Side-chain swaps in a minibinder against 4-oxalocrotonate tautomerase

The target is 4-oxalocrotonate tautomerase, with the sequence MPISLTLTEGVIAADKAPIAVARITESFLKHHGLAGNRIMTANVTAHLNILPKGQTFAGGKPVDGAWIETKTPSFALASHDIQTAFFGEATDILHELSGGALARDRIWSNGVHAVDGTWNLHGRPMTNDALAGAITAG

The starting binder, which serves as the first reference, is SSEEWYRKELKLIRDAKRGHRKDLARNEDQLRNDSSLSRAERAATRARIKILRVFLASLSRAERKLLRDHQ

Folding the sequences together gives this model.
Amino acid sequence: MPISLTLTEGVIAADKAPIAVARITESFLKHHGLAGNRIMTANVTAHLNILPKGQTFAGGKPVDGAWIETKTPSFALASHDIQTAFFGEATDILHELSGGALARDRIWSNGVHAVDGTWNLHGRPMTNDALAGAITAG
Amino acid sequence: SSEEWYRKELKLIRDAKRGHRKDLARNEDQLRNDSSLSRAERAATRARIKILRVFLASLSRAERKLLRDHQ
């Protein structure tokens, strides 16, 4: 999956958490010019993890927070500039949907790049070249 | 507002294009000037260049549409 969103229970209302996923996914697509791309719309996936209060930590101490993690082919979120734009917007989306109660310094994020050939579609490992071809066709 | 949405959307597109243009330039320079790249690394760099050009072309189309729709 390219997007994982983890929330401490209650930092964002339960009916707004799926909205956060949708908006963060759209932000990812838009930043790469992929909004409406057939292949990437279907395969920029996410999972949402809601953890109980008391089960999320910073410095080993309980905190309420949010965590945005990505695992992408190396051509996506490839530079500091694109990471700044995307993770900044994703952070803003979570802050907004919390009604401002979730402070930005309680929203953590990081990106991980898959080694070339280790990102799979439909059980098939895809090189970055093969992914580029699939994106171009969609 | 409609005007706020338009300005935010245009800024997003232009910032994304700026970032991808920088990435494209770095990869093109690497391919041209880094004699230490293996055959596999050169192929990976070419694939990145190809996809960055796709991103930029798509963002340029989105920008043109946004400008047209706003008139």

All structures and effects described here are computed predictions, and none has been measured.

The H20Y+D23T mutant should bind far less tightly than the reference. In the starting binder's first helix, H20 hydrogen-bonds to the backbone of target H31 and rests against target I82, while D23 hydrogen-bonds to target S79. The mutant cannot be placed reliably on the target. Tyrosine is longer than histidine and threonine shorter than aspartate, so either could upset these bonds.

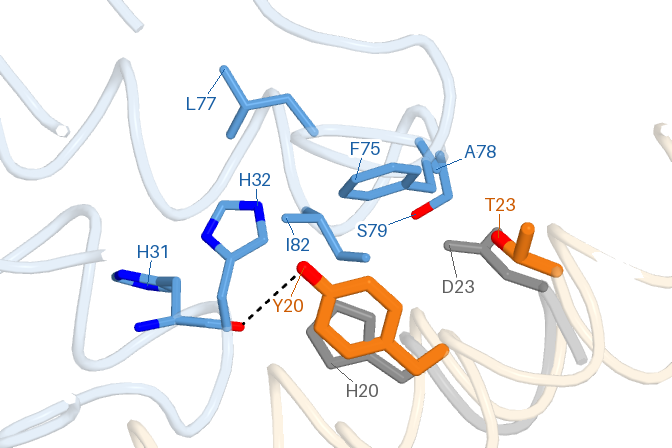
H20Y+D23T near target H31, S79 and I82, with old side chains in gray, new ones in orange and target residues in blue. Each close-up shows one of several predicted models, with close polar atoms joined by dashes; the text goes by what most predictions agree on, which may be fewer bonds.

If L12Q+L59F were made, binding would probably be severely compromised. Binder L12 lies against target K30 and H31, and L59, on the second helix, covers target G33. No dependable complex emerges after the swaps. A polar glutamine may serve poorly in place of leucine, though the bulk of phenylalanine could also contribute.

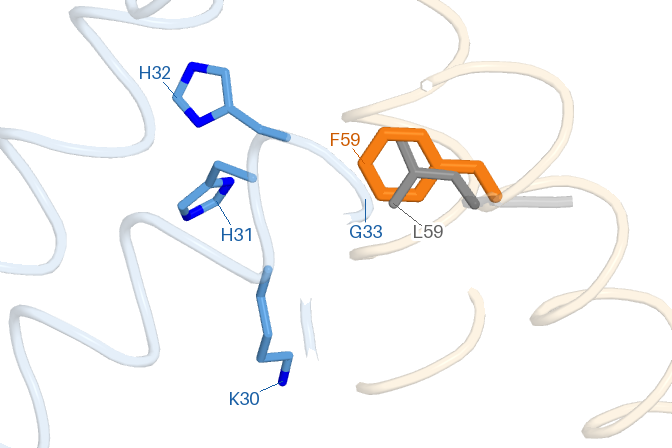
L59F beside target K30, H31, H32 and G33.

With E9D+L59T, predicted binding is far weaker, and the binder's placement is again uncertain. Binder E9 forms a salt bridge with target K30, which the shorter aspartate may struggle to reach. Threonine, meanwhile, offers less nonpolar surface to target G33 than leucine does. The two effects cannot be separated.

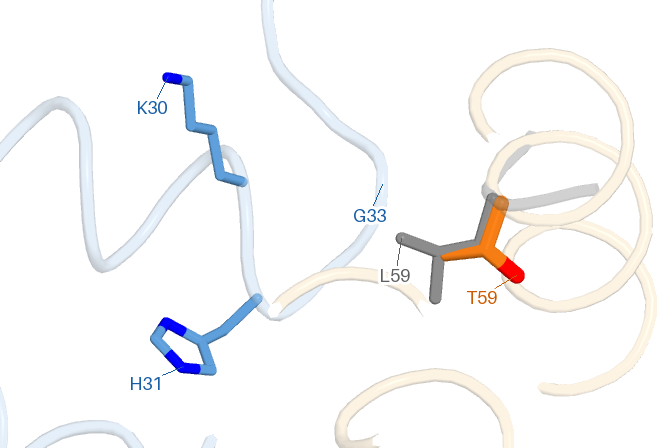
L59T, laid onto the reference pose, near target K30, H31 and G33.

A44K+A47D is predicted to be about neutral for binding. On the second helix, A44 only grazes target D116, and lysine finds no lasting partner there. A47 sits against target N128 and D129, and aspartate brings a negative charge close to the latter. The apparent repulsion seems tolerable, at least alongside K44.

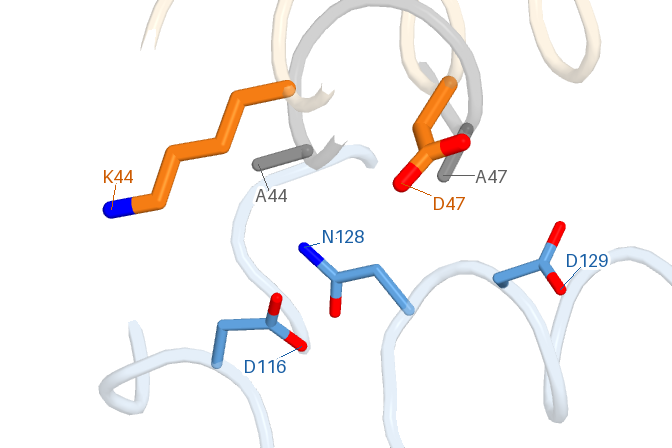
A44K+A47D with target D116, N128 and D129.

The F55T mutant should bind less tightly than the reference. Binder F55 nestles among target H32, L34 and F75, whereas threonine reaches only H32, and binder I51 also loses touch with target I135. This largely hydrophobic patch appears to need a longer nonpolar side chain.

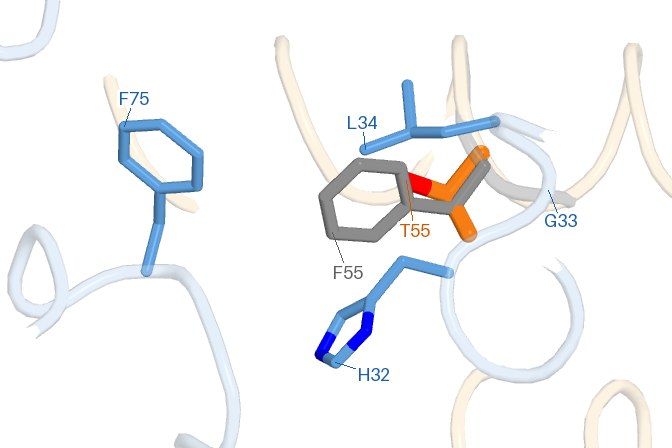
F55T among target H32, G33, L34 and F75.

Making K50L+L59K would probably weaken binding greatly. Binder K50 pairs with target D129 and leans on target A132, and leucine cannot form that salt bridge. Lysine at 59 puts a positive charge where leucine covered target G33, not far from target K30. Both are plausible costs, but the model gives no trustworthy complex in which to examine them.

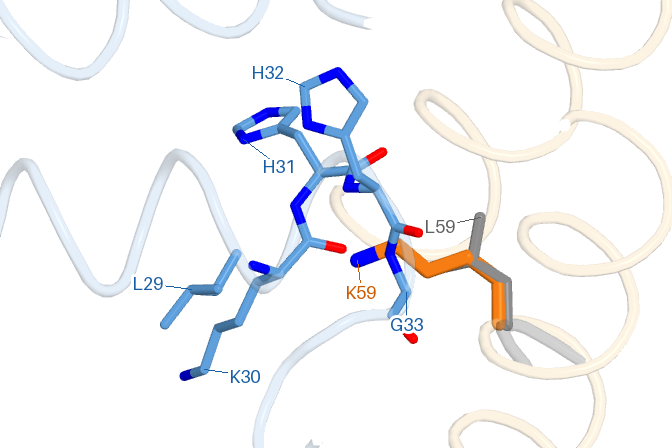
L59K, laid onto the reference pose, near target residues L29 to G33.

The K8E mutant is modelled as a weaker binder than the reference. Neither lysine nor glutamate at this first-helix position holds a steady contact with the target. Far along the chain, binder A47 comes away from target N128, but the contacts do not explain how the charge reversal acts.

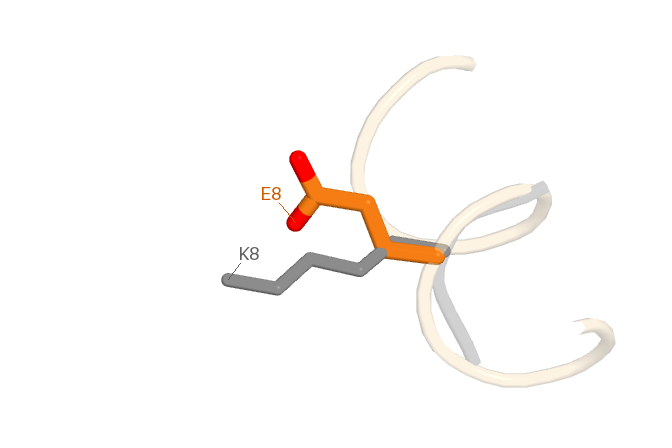
K8E, with the old binder laid onto the new pose and no target residue close enough to draw.

H20I is a large predicted loss for binding, and leaves the binder without a well-defined position. Isoleucine might still pack against target I82, but its side chain cannot hydrogen-bond to the backbone of target H31. Together with the earlier tyrosine mutant, this suggests that the site depends on both the shape and the polar nitrogens of histidine.

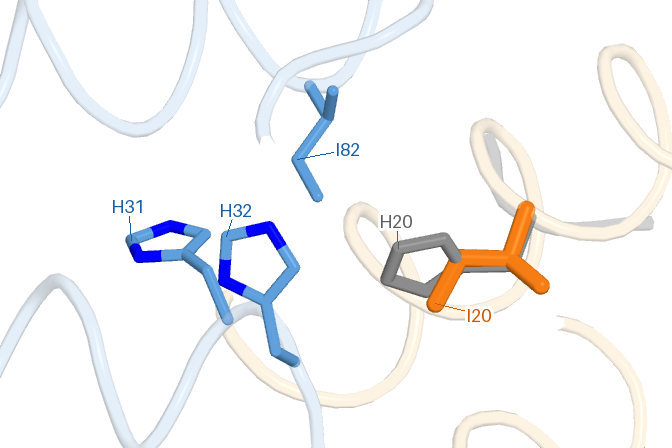
H20I beside target H31, H32 and I82.

The F55L+L59F mutant should bind about as well as the reference. Leucine at 55 keeps target L34 and F75 but gives up target H32. Phenylalanine at 59 spreads from target G33 onto H31 and H32, while binder S58 slips off G33. One swap may compensate for the other. Since F59 can be accommodated here, suspicion for the L12Q+L59F result shifts toward L12Q, without proof.

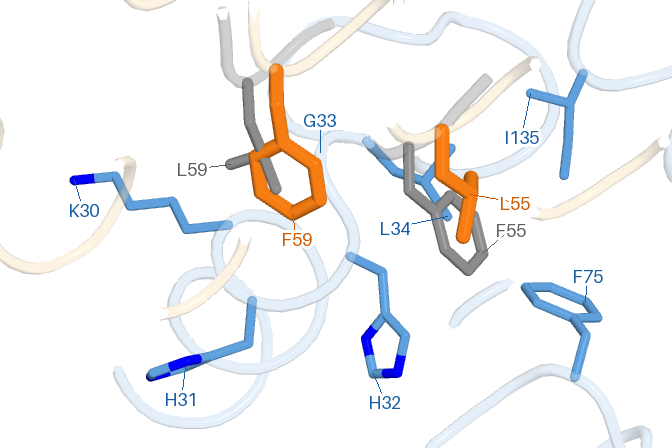
F55L+L59F with target residues K30 to L34, F75 and I135.

If K50N+S58T were introduced, binding would probably suffer. Asparagine at 50 loses both the salt bridge to target D129 and the contact with target A132. Threonine at 58 stays against target G33, as serine did, and adds a hydrogen bond to its backbone. The loss at 50 seems the likelier cause, although neither swap is tested alone.

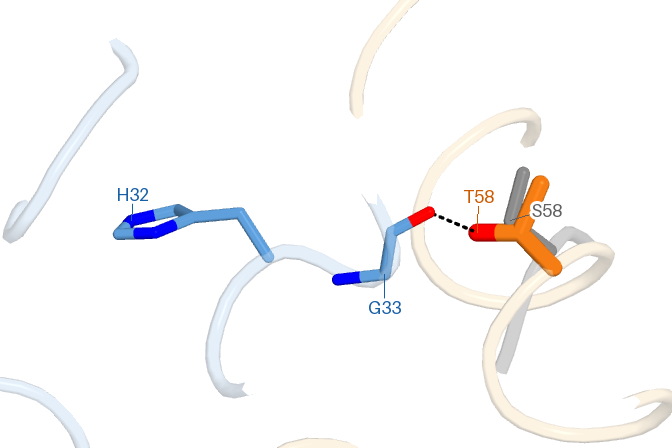
S58T next to target H32 and G33.

With A44E+R48S, the binder is predicted to hold the target more tightly. Where alanine only brushed target D116, glutamate packs against it despite their like charges, and hydrogen-bonds to target S74. R48 makes only glancing contact with target S74 and F75, and serine is similarly loose, though it also approaches target N128. The gain could come from the new bond, from removing a bulky arginine, or from both. This mutant becomes the reference.

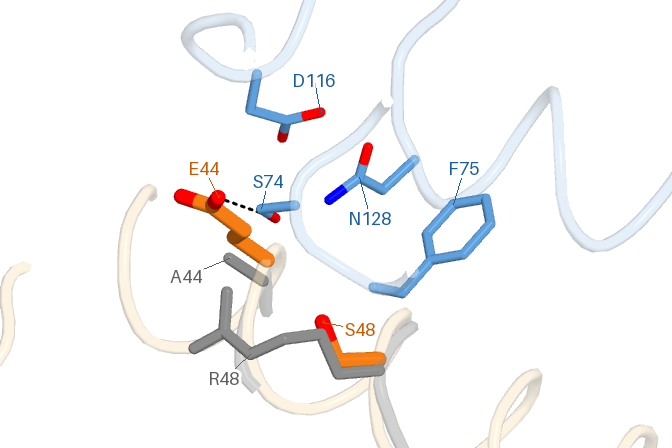
A44E+R48S with target S74, F75, D116 and N128.

V54I is a predicted gain for binding. Valine packs against target T136, whereas isoleucine only skims target I135 and T136, so direct contact does not account for the result. Elsewhere, binder S48 acquires a hydrogen bond to target N128, perhaps because the second helix settles a little differently. V54I is carried forward with A44E+R48S in the new reference.

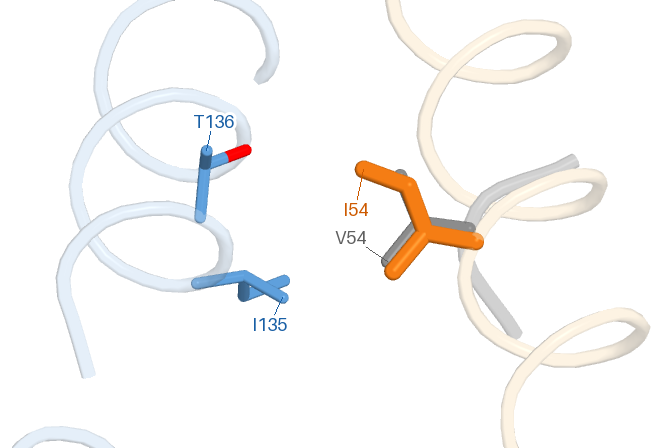
V54I beside target I135 and T136.

The I51L+L59F mutant should bind far less tightly than the reference. Binder I51 lies against target F75, A132 and I135, and leucine trades I135 for N128. F59 extends from target G33 across K30, H31 and H32, and binder I54 gains target A132. On the first helix, however, A16, H20 and K22 lose their packing on target H31, H32 and D81, respectively. The altered shapes may loosen that helix's fit, and F59's earlier tolerance may have depended on the smaller L55.

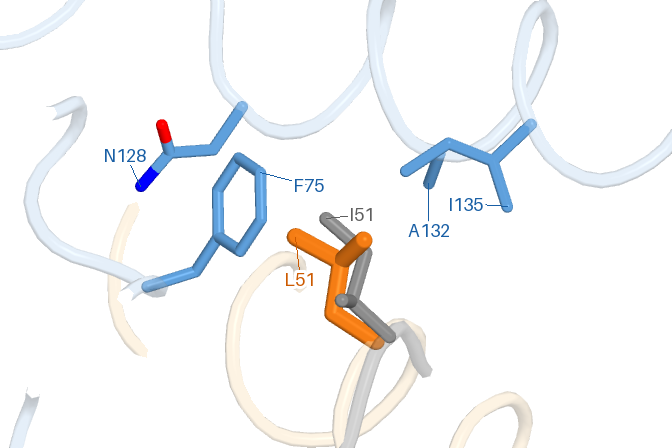
I51L among target F75, N128, A132 and I135.

Were A16T+S48L made, binding would probably be impaired. Threonine at 16 touches target H31, as alanine does. Leucine at 48 exchanges the hydrogen bond to target N128 for contact with target F75. Binder I54 picks up target A132, but binder H20, K22 and I51 lose their packing on target H32, D81 and I135, respectively. Added bulk at either site, or the missing bond, could be responsible.

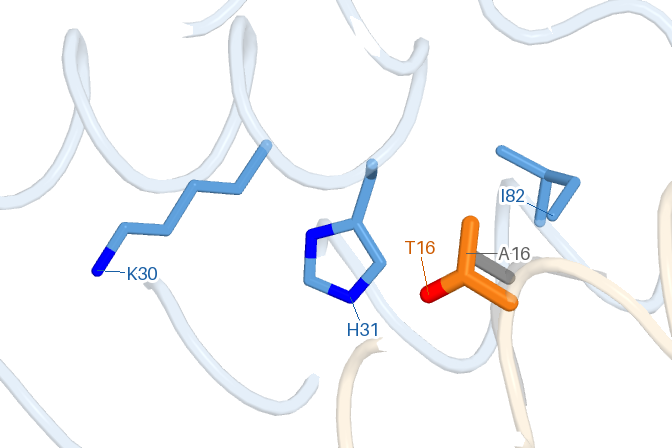
A16T near target K30, H31 and I82.

For F55M+S58N, predicted binding is tighter than for the reference. Methionine keeps target H32 and F75 while releasing L34, and binder I51 now also reaches target L131. Asparagine preserves the packing on target G33 and the hydrogen bond to its backbone that S58 makes in this reference. A flexible methionine may let the helix sit more snugly, but the credit belongs to the pair. Both swaps join the reference.

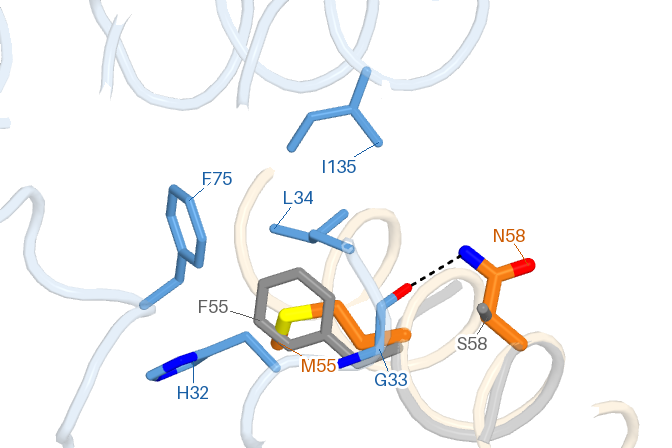
F55M+S58N with target H32, G33, L34, F75 and I135.

K50L+L59R is expected to be a large loss for binding. In this reference K50 simply rests on target A132, and leucine does the same. Arginine at 59 leaves target G33 to hydrogen-bond with the backbone of target K30 and H31. The binder shifts, its E9 and L12 lose their packing on target K30, and the E9 salt bridge breaks. Arginine is the more likely cause, its new bonds apparently coming at the expense of the established fit.

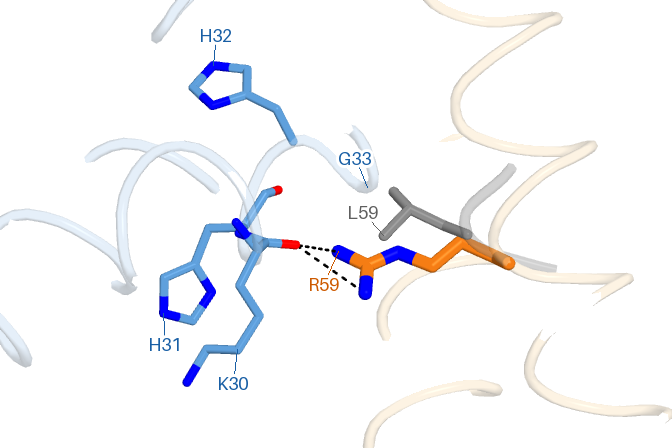
L59R beside target K30, H31, H32 and G33.

The D23F+A47G mutant should bind about as tightly as the reference. Phenylalanine at 23 keeps target A78 but drops aspartate's packing and backbone hydrogen bond at target S79. Glycine at 47 loosens the contact with target N128 and D129. Binder S48 loses its bond to target N128, while the backbone of binder E44 gains one. Binder K50 pairs with target D129 again, and binder I54 settles on target I135. These changes seem to cancel, and the swaps are not kept.

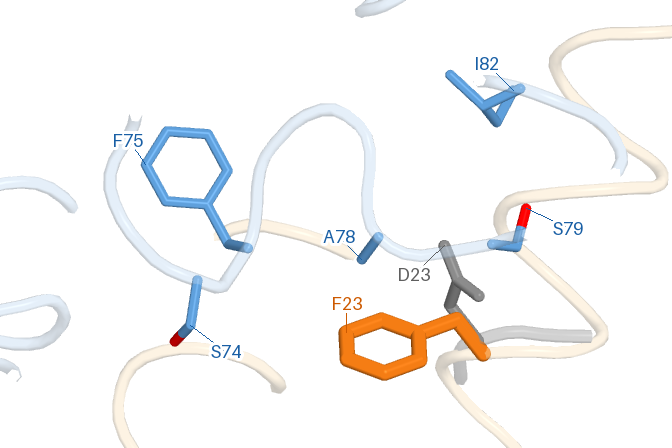
D23F near target S74, F75, A78, S79 and I82.

The best design overall carries A44E+R48S+V54I+F55M+S58N, all in the second helix. Its interface is modelled with confidence, and it is predicted to bind far better than the starting binder.

Its sequence is SSEEWYRKELKLIRDAKRGHRKDLARNEDQLRNDSSLSRAERAETRASIKILRIMLANLSRAERKLLRDHQ

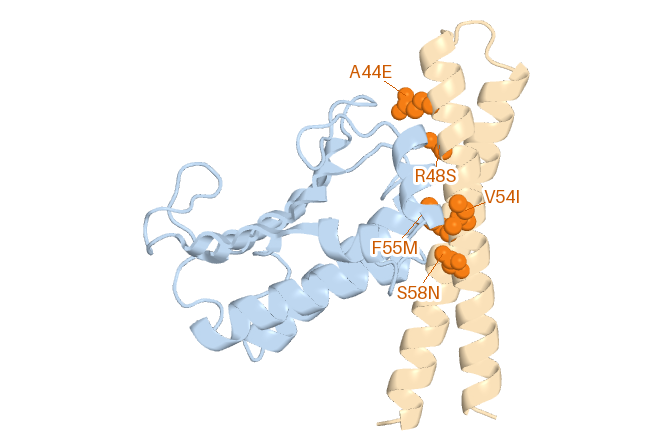
The whole final complex, with the target in pale blue, the binder in pale orange and side chains that differ from the start as orange spheres.

Along the binder's first helix, the predictions favor keeping the original side chains. Histidine at 20, bonded to the backbone of target H31, has the clearest support. Beside it, E9 supplies an acid for target K30, L12 and A16 give nonpolar cover to target H31, and R18 and K22 offer positive charges to target D81. Position 23 appears more permissive, and K8 is best retained even though it has no steady contact.

On the second helix, the predictions favor hydrophobic side chains around target F75, with isoleucine at 51, isoleucine at 54 and a sizeable residue such as methionine at 55. Polar groups suit the edges: E44 for target S74, a small S48 for target N128, and N58 for the exposed backbone of target G33. Most of these preferences rest on paired swaps, as do those for lysine at 50 and leucine at 59.

The changes to avoid are replacing H20, shrinking 55 to threonine and, less certainly, putting a polar or positive residue at 59. Across these models, a new contact is of little value when it costs the binder its fit elsewhere.